# Designing a minibinder against ferredoxin

The target is a ferredoxin from Thermodesulfobacteriota.

Target sequence: MTKQIEINPERCTACRICEFTCSTHNFGEINPSKSRIKVRIISRDFFFYPVLCQQCGKAPCVEVCPKDALYRNETTGAIELCEDDCIGCRLCVKACPFGAMGFSKETRLADKCDLCGGDPECVKHCFYGALEFKEIDKVSEKISMEYIEKIKDAMEEVEI

Starting binder sequence: QSPKEIFKELAEEFKEAKSAKEFLNAYKKAHEKIIKLGLSKEEIFILQLENFSKIDEGIKKFYQ

The two are predicted to dock like this:
Amino acid sequence: MTKQIEINPERCTACRICEFTCSTHNFGEINPSKSRIKVRIISRDFFFYPVLCQQCGKAPCVEVCPKDALYRNETTGAIELCEDDCIGCRLCVKACPFGAMGFSKETRLADKCDLCGGDPECVKHCFYGALEFKEIDKVSEKISMEYIEKIKDAMEEVEI
Amino acid sequence: QSPKEIFKELAEEFKEAKSAKEFLNAYKKAHEKIIKLGLSKEEIFILQLENFSKIDEGIKKFYQ
């Protein structure tokens, strides 16, 4: 049975260690702009949400890809990109309802979380328990959409 | 051990870090100590803001 990352934003402290370890593991450098997980911070409400790919069961990114470059790794359950097939059209970026699909200007290819091959670094380094790796899937997707909408509403407020 | 001393130690470890791995280990150790204090997420976030310059200095050594 495959595992997925469950997000509990009520436990997140916005320490951003998950961003640092994600970019170090996947790109060899501490670089939050390259991190596949991104902590959205709404300081006024103490609302912190680590946004990352939900590895959707019905994946909009897979459905829209004109080259079928995105496929599910049945061992890990992650949706992965075949770089040789990706044409850099960014349709998958626009289709992701969570804003978790990325695009690399360096490779000119889509870029997304692959669960670190089934052993996610962000979970291993989240000491507050905001990220957990367990055999759960559909409840997390619904909850994530509700929190993303909350993030959008709060981000429309002027911080100053 | 007080939150103030934990962040002071973190700043010193950041100065001595020679790699991203050492930086991440120092940062993780500080948070392991902080979680034992029983503080709320709000209190922990405020502590991070109060110590932002120390954290930012450490991040900038390895931040691309």
């Amino acid at each position: 049975m495959t595992k997925q990352i469950e997000i509990n934003p009520e436990r997140c402290t916005a320490c951003r260690i998950c961003e640092f370890t994600c970019s170090t593991h996947n790109f060899g450098e501490i670089n939050p702009s390259k991190s596949r997980i991104k902590v959205r911070i709404i300081s006024r409400d103490f609302f912190f949400y680590p946004v990352l790919c939900q590895q959707c069961g019905k994946a909009p990114c897979v459905e829209v890809c004109p080259k079928d470059a995105l496929y599910r790794n049945e061992t890990t359950g992650a949706i992965e990109l075949c770089e040789d097939d990706c044409i850099g059209c960014r349709l998958c970026v626009k289709a992701c309802p969570f804003g978790a699909m990325g695009f690399s200007k360096e490779t000119r290819l889509a870029d997304k979380c692959d669960l670190c091959g089934g052993d996610p670094e962000c979970v291993k380094h989240c000491f507050y328990g905001a990220l957990e790796f367990k055999e759960i899937d559909k409840v997390s997707e619904k909850i994530s959409m509700e929190y993303i909408e909350k993030i959008k509403d709060a981000m429309e407020e002027v911080e100053i | 051990q007080s939150p103030k001393e934990i962040f002071k130690e973190l700043a010193e470890e950041f100065k001595e870090a020679k790699s991203a791995k050492e930086f991440l280990n120092a940062y993780k150790k500080a948070h392991e100590k902080i979680i034992k204090l029983g503080l709320s997420k709000e209190e922990i976030f405020i502590l991070q803001l109060e110590n932002f310059s120390k954290i930012d200095e450490g991040i900038k050594k390895f931040y691309q």

Every structure and binding outcome described here is a computed prediction, not a measurement.

## Around target Phe20 and Ile30

Problem 1. The starting binder is our first reference. Its Ala20 touches target Ile30, its Phe23 touches target Phe20 and Ile30, and its Gln48 meets target Cys15 and hydrogen-bonds to Thr13's backbone. Does A20S+F23H+Q48T reduce the predicted hold on the target?

Solution. No, the predicted hold is about the same, and the reference stays. Binder Ser20 only grazes target Ile30, while the new histidine and threonine find no steady partner. The contacts do not explain this tolerance.

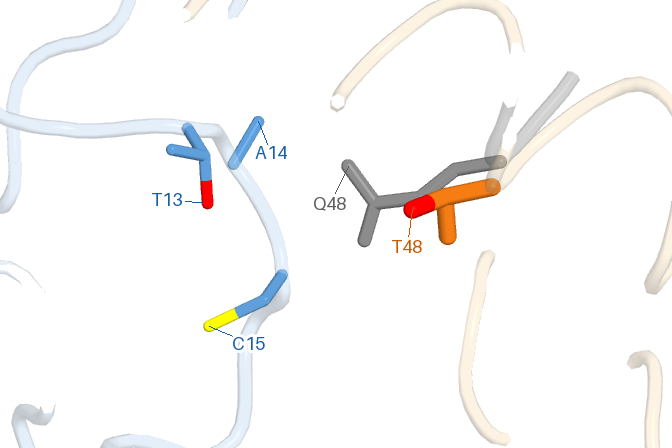
Q48T near target Thr13, Ala14 and Cys15, with the old side chain gray, the new one orange and target residues blue. Each close-up shows one of several predicted models, with close polar atoms joined by dashes; the text goes by what most predictions agree on, which may be fewer bonds.

Problem 2. Binder Ile59 rests on target Phe20, and binder Tyr63 on target Pro32. True or false: I59M+Y63Q is predicted to bind less tightly than the reference.

Solution. False; it is predicted to bind more tightly and becomes the reference. The methionine reaches target Phe20, Ile30 and Pro32. The glutamine touches target Asn31 and hydrogen-bonds to Ile30's backbone, as does binder Phe62's backbone. These bonds may secure the target loop, though neither replacement is tested alone.

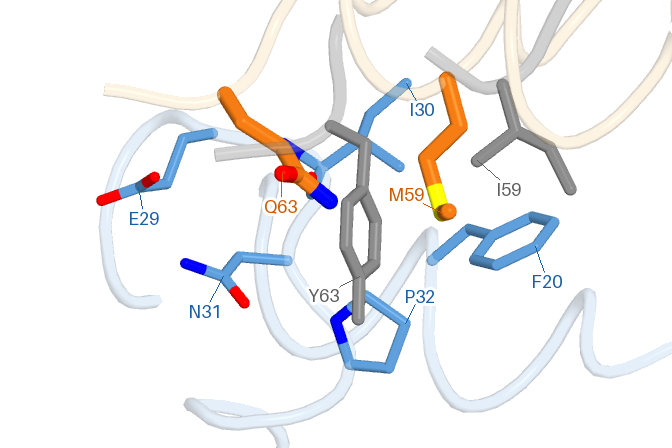
Y63Q+I59M beside target Phe20, Ile30, Asn31 and Pro32.

Problem 3. Binder Ala20 touches target Ile30, while binder Lys21 has no lasting target contact. Does A20P+K21Q leave predicted binding intact?

Solution. Yes, and it improves the prediction, so this candidate becomes the reference. The proline meets target Thr24 and Ile30, the glutamine stays out of contact, and binder Ile55 now reaches target Phe20. Proline's rigid ring may fit this edge well, but its effect is not isolated.

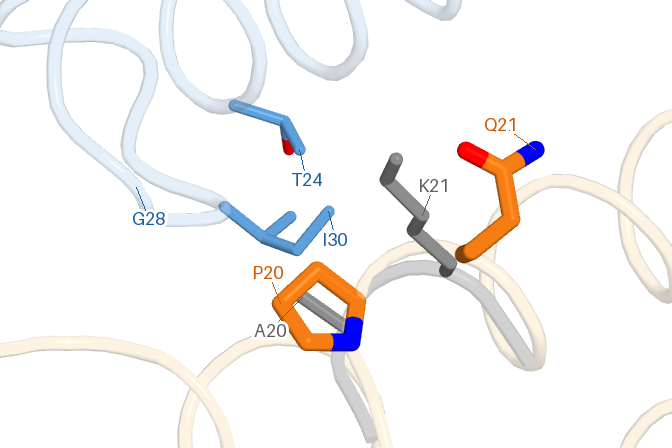
A20P+K21Q near target Thr24, Gly28 and Ile30.

Problem 4. Binder Glu32 grazes target Phe127, and binder Ile55 lies against target Phe20. Does E32M+I55N reduce predicted affinity?

Solution. Yes, predicted affinity falls sharply. The methionine settles on target Phe127, but the asparagine has no steady partner, and binder Phe62 and Gln63 lose their hydrogen bonds to target Ile30. A looser grip on that loop may outweigh the added packing.

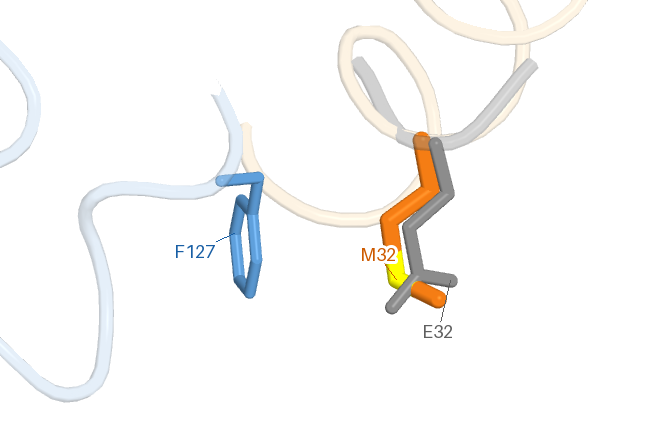
E32M beside target Phe127.

Problem 5. Binder Pro20 touches target Thr24 and Ile30; binder Leu24 touches both, plus target Phe20 and Thr21. Binder Ile44 meets target Thr13 and Tyr128. Does P20D+L24M+I44L weaken the modelled hold?

Solution. Yes, the modelled hold is greatly reduced. The aspartate hydrogen-bonds to target Ile30's backbone and the new leucine keeps isoleucine's partners, but the methionine misses target Thr21 and Thr24. Binder Phe62 also leaves target Ile30. Poorer packing around this patch is a plausible cause.

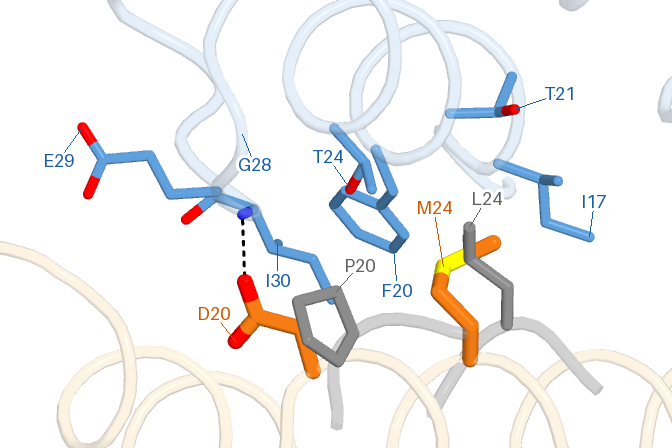
L24M+P20D near target Phe20, Thr21, Thr24 and Ile30.

Problem 6. Binder Met59 covers target Phe20, Ile30 and Pro32, while binder Gln63 bonds to target Ile30's backbone and touches Asn31. True or false: M59E+Q63L is expected to bind less tightly than the reference.

Solution. True, expected binding is far weaker. The glutamate forms a salt bridge with target Arg16, but the leucine only brushes the loop, and binder Phe62 loses its backbone bond. Leucine's side chain cannot hydrogen-bond, and the new charge pair apparently fails to compensate.

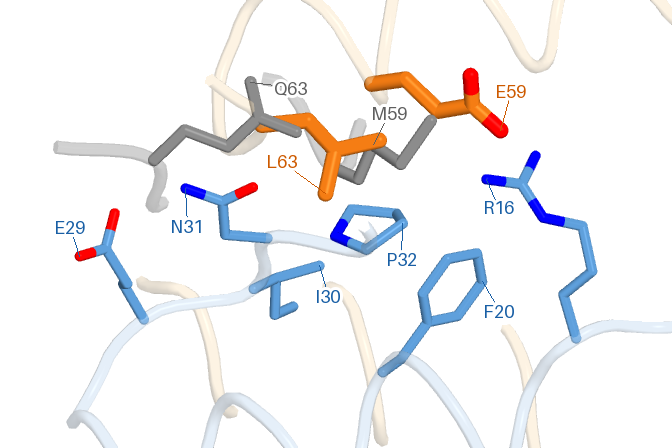
M59E+Q63L near target Arg16, Phe20, Ile30 and Asn31.

Problem 7. Binder Phe23 and Leu24 share target Phe20 and Ile30, and the leucine also meets target Thr21 and Thr24. Does F23R+L24Q leave computed binding intact?

Solution. No, it severely impairs computed binding. The arginine keeps target Ile30 and the glutamine hydrogen-bonds to target Thr21, but both lose target Phe20. Binder Tyr27 also loses its bond to target Cys15. Two polar side chains probably cover this nonpolar surface poorly.

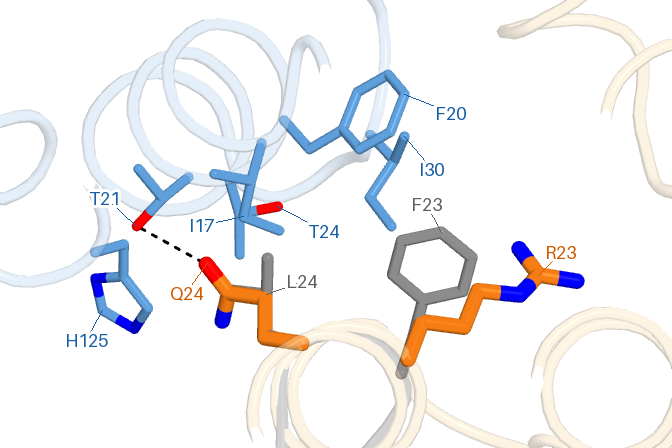
L24Q+F23R near target Phe20, Thr21, Thr24 and Ile30.

## The target's Thr21 and Phe46 patches

Problem 8. Binder Leu24 sits among target Phe20, Thr21, Thr24 and Ile30, and binder Glu42 touches target Phe46. Does L24F+E42F reduce predicted affinity?

Solution. Yes, predicted affinity decreases. Both rings keep the old partners, and binder Phe24 adds target Ile17. However, binder His31 loses target Cys15, and binder Ile46 loses target Phe46. The extra bulk may shift how the helices sit.

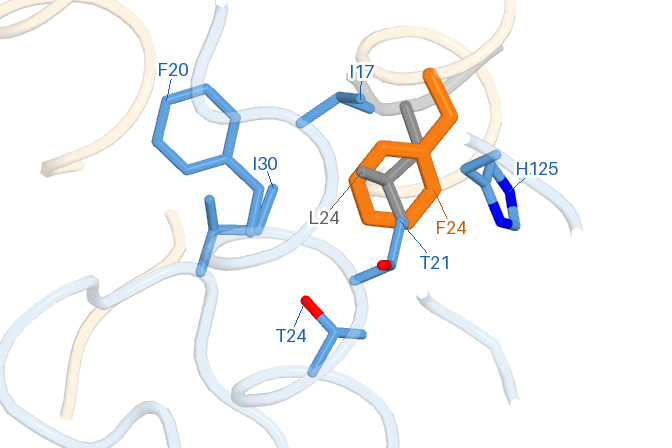
L24F among target Ile17, Phe20, Thr21, Thr24, Ile30 and His125.

Problem 9. Start again from binder Leu24 and Glu42, with those same partners. Does L24F+E42L loosen the predicted hold?

Solution. Yes, the predicted hold is reduced. The replacements contact the same residues as in the previous candidate, and the same losses recur, although binder Phe52 and Asp56 now engage target Arg16. Suspicion falls on the shared L24F, but both candidates also remove binder Glu42.

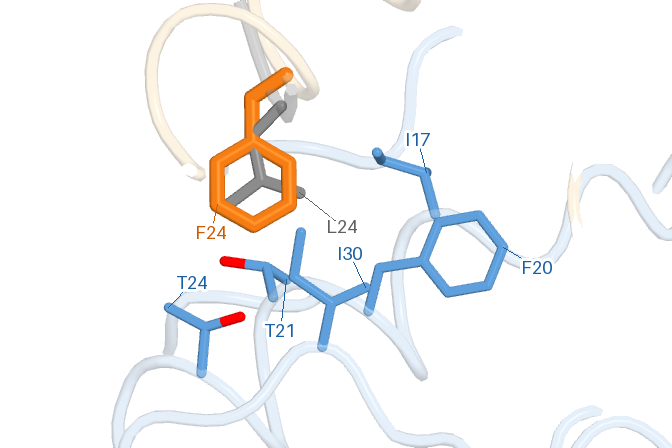
L24F among target Ile17, Phe20, Thr21, Thr24 and Ile30.

## The binder's third helix and tail

Problem 10. Binder Pro20, Met59 and Gln63 all contact target Ile30, the last through a hydrogen bond. True or false: P20A+M59I+Q63Y is predicted to bind less tightly than the reference.

Solution. True, predicted binding is weaker. The alanine keeps only target Ile30, the isoleucine only target Phe20, and the tyrosine lies on target Asn31 and Pro32 without the hydrogen bond. This candidate is the starting binder plus K21Q, so that replacement alone cannot account for the earlier gains.

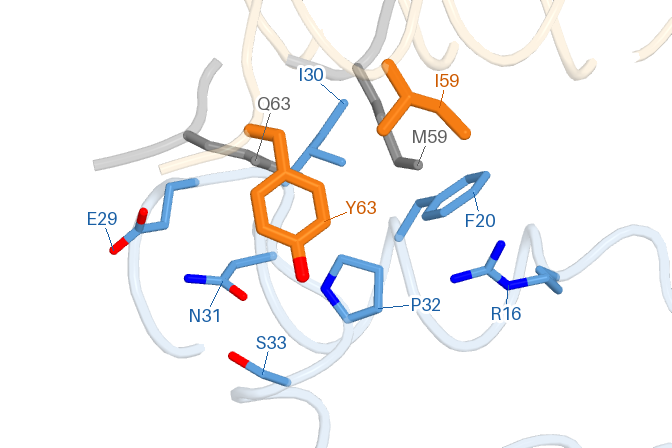
Q63Y+M59I near target Phe20, Ile30, Asn31 and Pro32.

Problem 11. Binder Ile44 touches target Thr13 and Tyr128, and binder Gln63 bonds to target Ile30's backbone. Does I44Q+Q63Y leave modelled binding intact?

Solution. No, modelled binding suffers badly. The new glutamine keeps isoleucine's partners and hydrogen-bonds to target Tyr128, while the tyrosine touches target Ile30 and Asn31 without bonding. Losing the loop bond and partly burying a polar amide may both be costly.

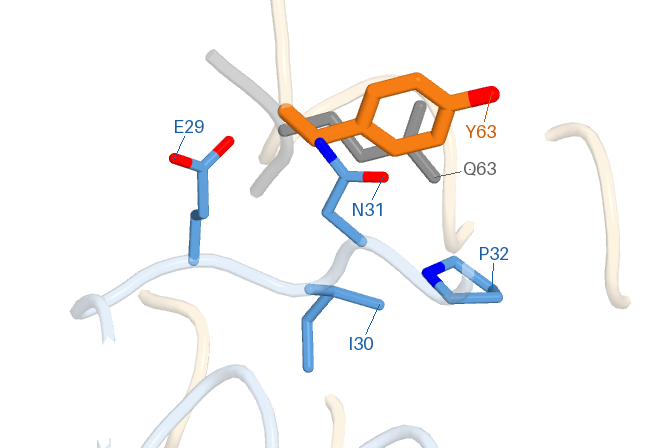
Q63Y beside target Glu29, Ile30, Asn31 and Pro32.

Problem 12. Binder Lys41 bonds to the backbones of target Pro9 and Phe46 and touches Phe48. Binder Ile44 meets target Thr13 and Tyr128, and binder Met59 covers target Phe20, Ile30 and Pro32. Does K41R+I44L+M59A reduce predicted affinity?

Solution. No, predicted affinity seems steady, and the reference stays. The arginine bonds to the backbones of target Glu10, Cys12 and Phe46, the leucine keeps both partners, and the alanine retains only target Ile30. Either methionine's reach is dispensable or gains elsewhere offset its loss.

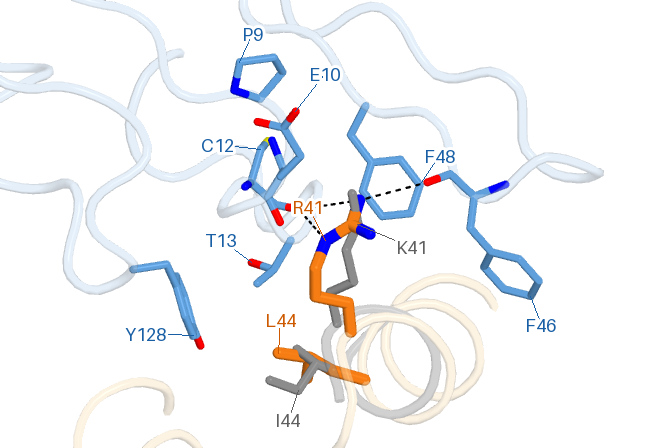
K41R+I44L near target Pro9, Glu10, Cys12, Thr13, Phe46 and Tyr128.

Problem 13. Binder Tyr27 bonds to target Cys15's backbone and touches target Ile17 and Phe20. Binder Gln48 bonds to target Thr13 and touches Cys15, while binder Gln64's backbone bonds to target Glu29. Does Y27W+Q48N+Q64H reduce the computed hold?

Solution. Yes, the computed hold is much reduced. Those hydrogen bonds all survive, the histidine adds packing against target Glu29, and contact with target Cys15's surface passes from binder position 48 to the tryptophan. These small changes do not explain so large a loss.

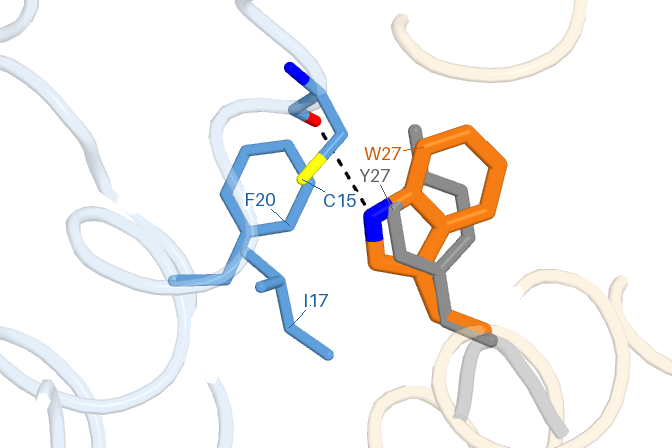
Y27W beside target Cys15, Ile17 and Phe20.

## Along the binder's second helix

Problem 14. Binder Pro20 rests on target Thr24 and Ile30, and binder Gln64's backbone bonds to target Glu29. True or false: P20N+Q64V is expected to bind less tightly than the reference.

Solution. True, it is expected to bind less tightly. Both positions keep their partners, and the asparagine adds a bond to target Gly28's backbone, while binder Ile55 leaves target Phe20. The contacts offer little explanation; proline's rigidity may matter.

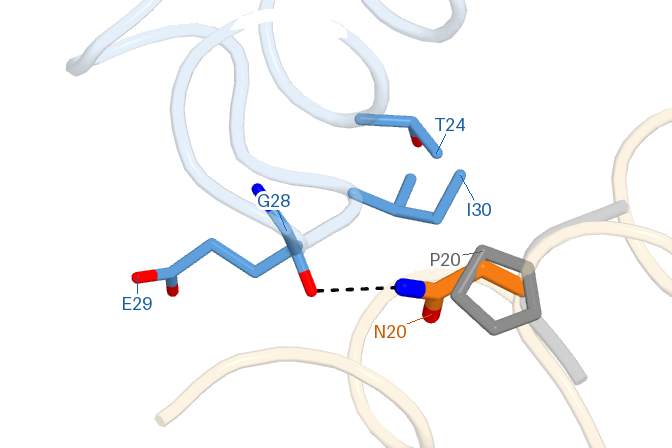
P20N near target Thr24, Gly28, Glu29 and Ile30.

Problem 15. Binder Leu24 contacts target Phe20, Thr21, Thr24 and Ile30, and binder Gln63 bonds to that isoleucine's backbone. Does L24Y+Q63V leave predicted binding intact?

Solution. No, it greatly impairs predicted binding. The tyrosine touches only target Thr21 and His125, the valine merely skims the loop, and binder Met59 loses target Ile30 and Pro32. The loop appears to lose support from both binder helices.

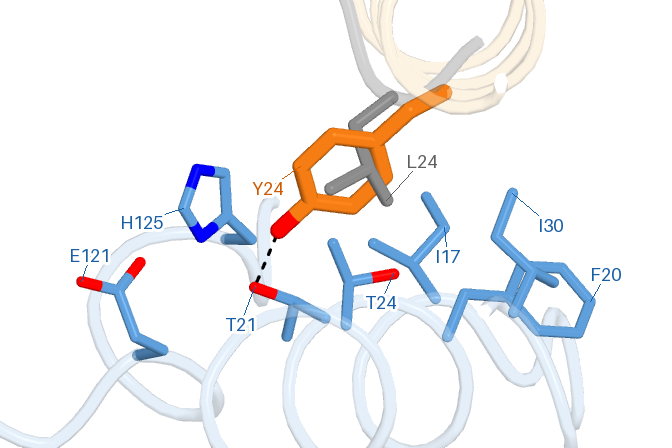
L24Y near target Phe20, Thr21, Thr24, Ile30 and His125.

Problem 16. Binder Pro20 touches target Thr24 and Ile30, while binder Phe52 grazes target Arg16. Does P20D+F52R reduce modelled affinity?

Solution. Yes, modelled affinity decreases. The aspartate bonds to target Ile30's backbone and meets Glu29, the new arginine finds no steady partner, and binder Leu24 loses target Thr24 and Ile30. Each replacement puts a charge near a like charge on the target, which may contribute.

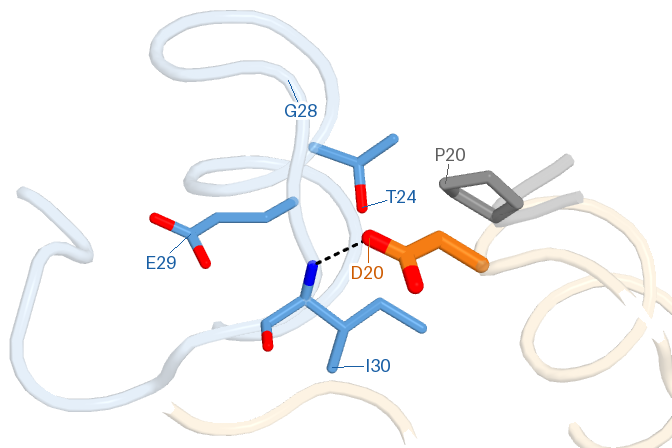
P20D near target Thr24, Gly28, Glu29 and Ile30.

Problem 17. Binder Leu24 meets target Phe20, Thr21, Thr24 and Ile30. Binder Phe45 nestles among target Ala14, Ile41, Ser43, Phe46 and Phe48. Does L24W+F45W weaken the predicted hold?

Solution. Yes, the predicted hold is reduced. Binder Trp45 keeps every partner and hydrogen-bonds to target Ser43, but binder Trp24 loses target Phe20. As with phenylalanine and tyrosine, a ring may be too bulky at binder position 24, though none is tested alone.

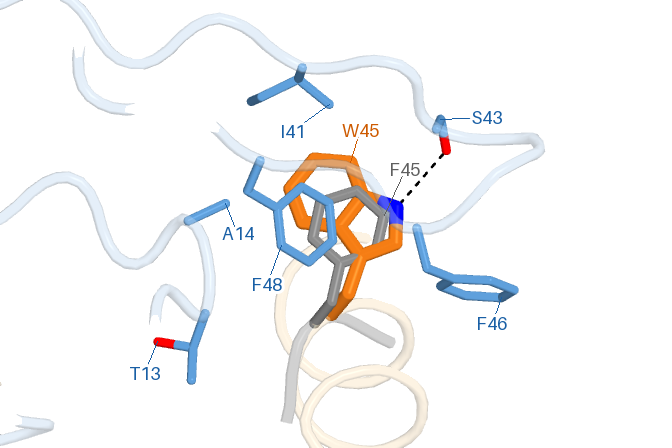
F45W among target Ala14, Ile41, Ser43, Phe46 and Phe48.

Problem 18. Binder Glu22 has no lasting target contact, binder Lys28 leans on target Phe127, and binder Glu32 grazes the same ring. True or false: E22D+K28L+E32R is predicted to bind less tightly than the reference.

Solution. False; it is predicted to bind more tightly and becomes the reference. The leucine meets target Ile17 and His125, the arginine lies against target Phe127, and the aspartate stays out of contact. Nonpolar packing and arginine's liking for aromatic rings may both help, though their shares are unknown.

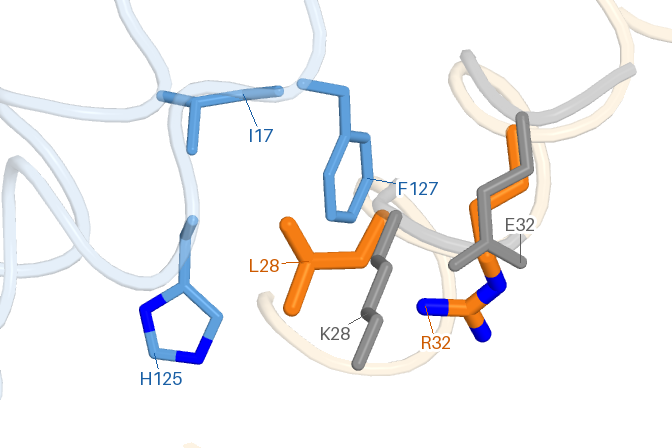
K28L+E32R beside target Ile17, His125 and Phe127.

## The whole interface

The best design carries A20P+K21Q+E22D+K28L+E32R+I59M+Y63Q. It is predicted to bind far better than the starting binder, and its interface is modelled with confidence.

Final binder sequence: QSPKEIFKELAEEFKEAKSPQDFLNAYLKAHRKIIKLGLSKEEIFILQLENFSKIDEGMKKFQQ

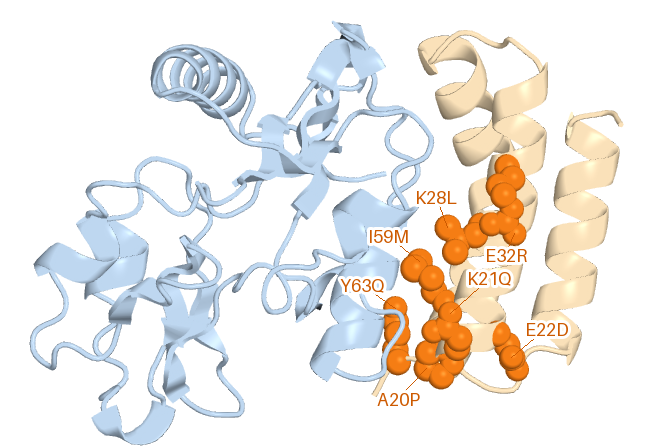
The final complex, with the target pale blue, the binder pale orange and side chains that differ from the start as orange spheres.

Around target Phe20 and the Ile30 loop, the predictions favor proline at binder position 20, leucine at 24 and a glutamine at 63 that hydrogen-bonds to the loop's backbone. Binder Phe23 and Met59 add nonpolar cover, although each is replaced in one candidate without a net predicted loss. Facing target Ile17, His125 and Phe127, they favor binder Leu28 together with Arg32.

The best model also keeps binder Tyr27, Lys41 and Gln48 bonded to the target's backbone, and binder His31 bonded to target Tyr128. Aliphatic binder Ile44 lies against that same tyrosine, and aromatic binder Phe45 occupies the patch around target Phe46 and Phe48.

Because every candidate combines replacements, the cautions are inferences. The predictions disfavor aromatic or polar residues at binder position 24, aspartate or asparagine at 20, and leucine, valine or tyrosine at 63. They generally favor preserving the packing and backbone bonds around target Ile30 over trading them for a new hydrogen bond or salt bridge.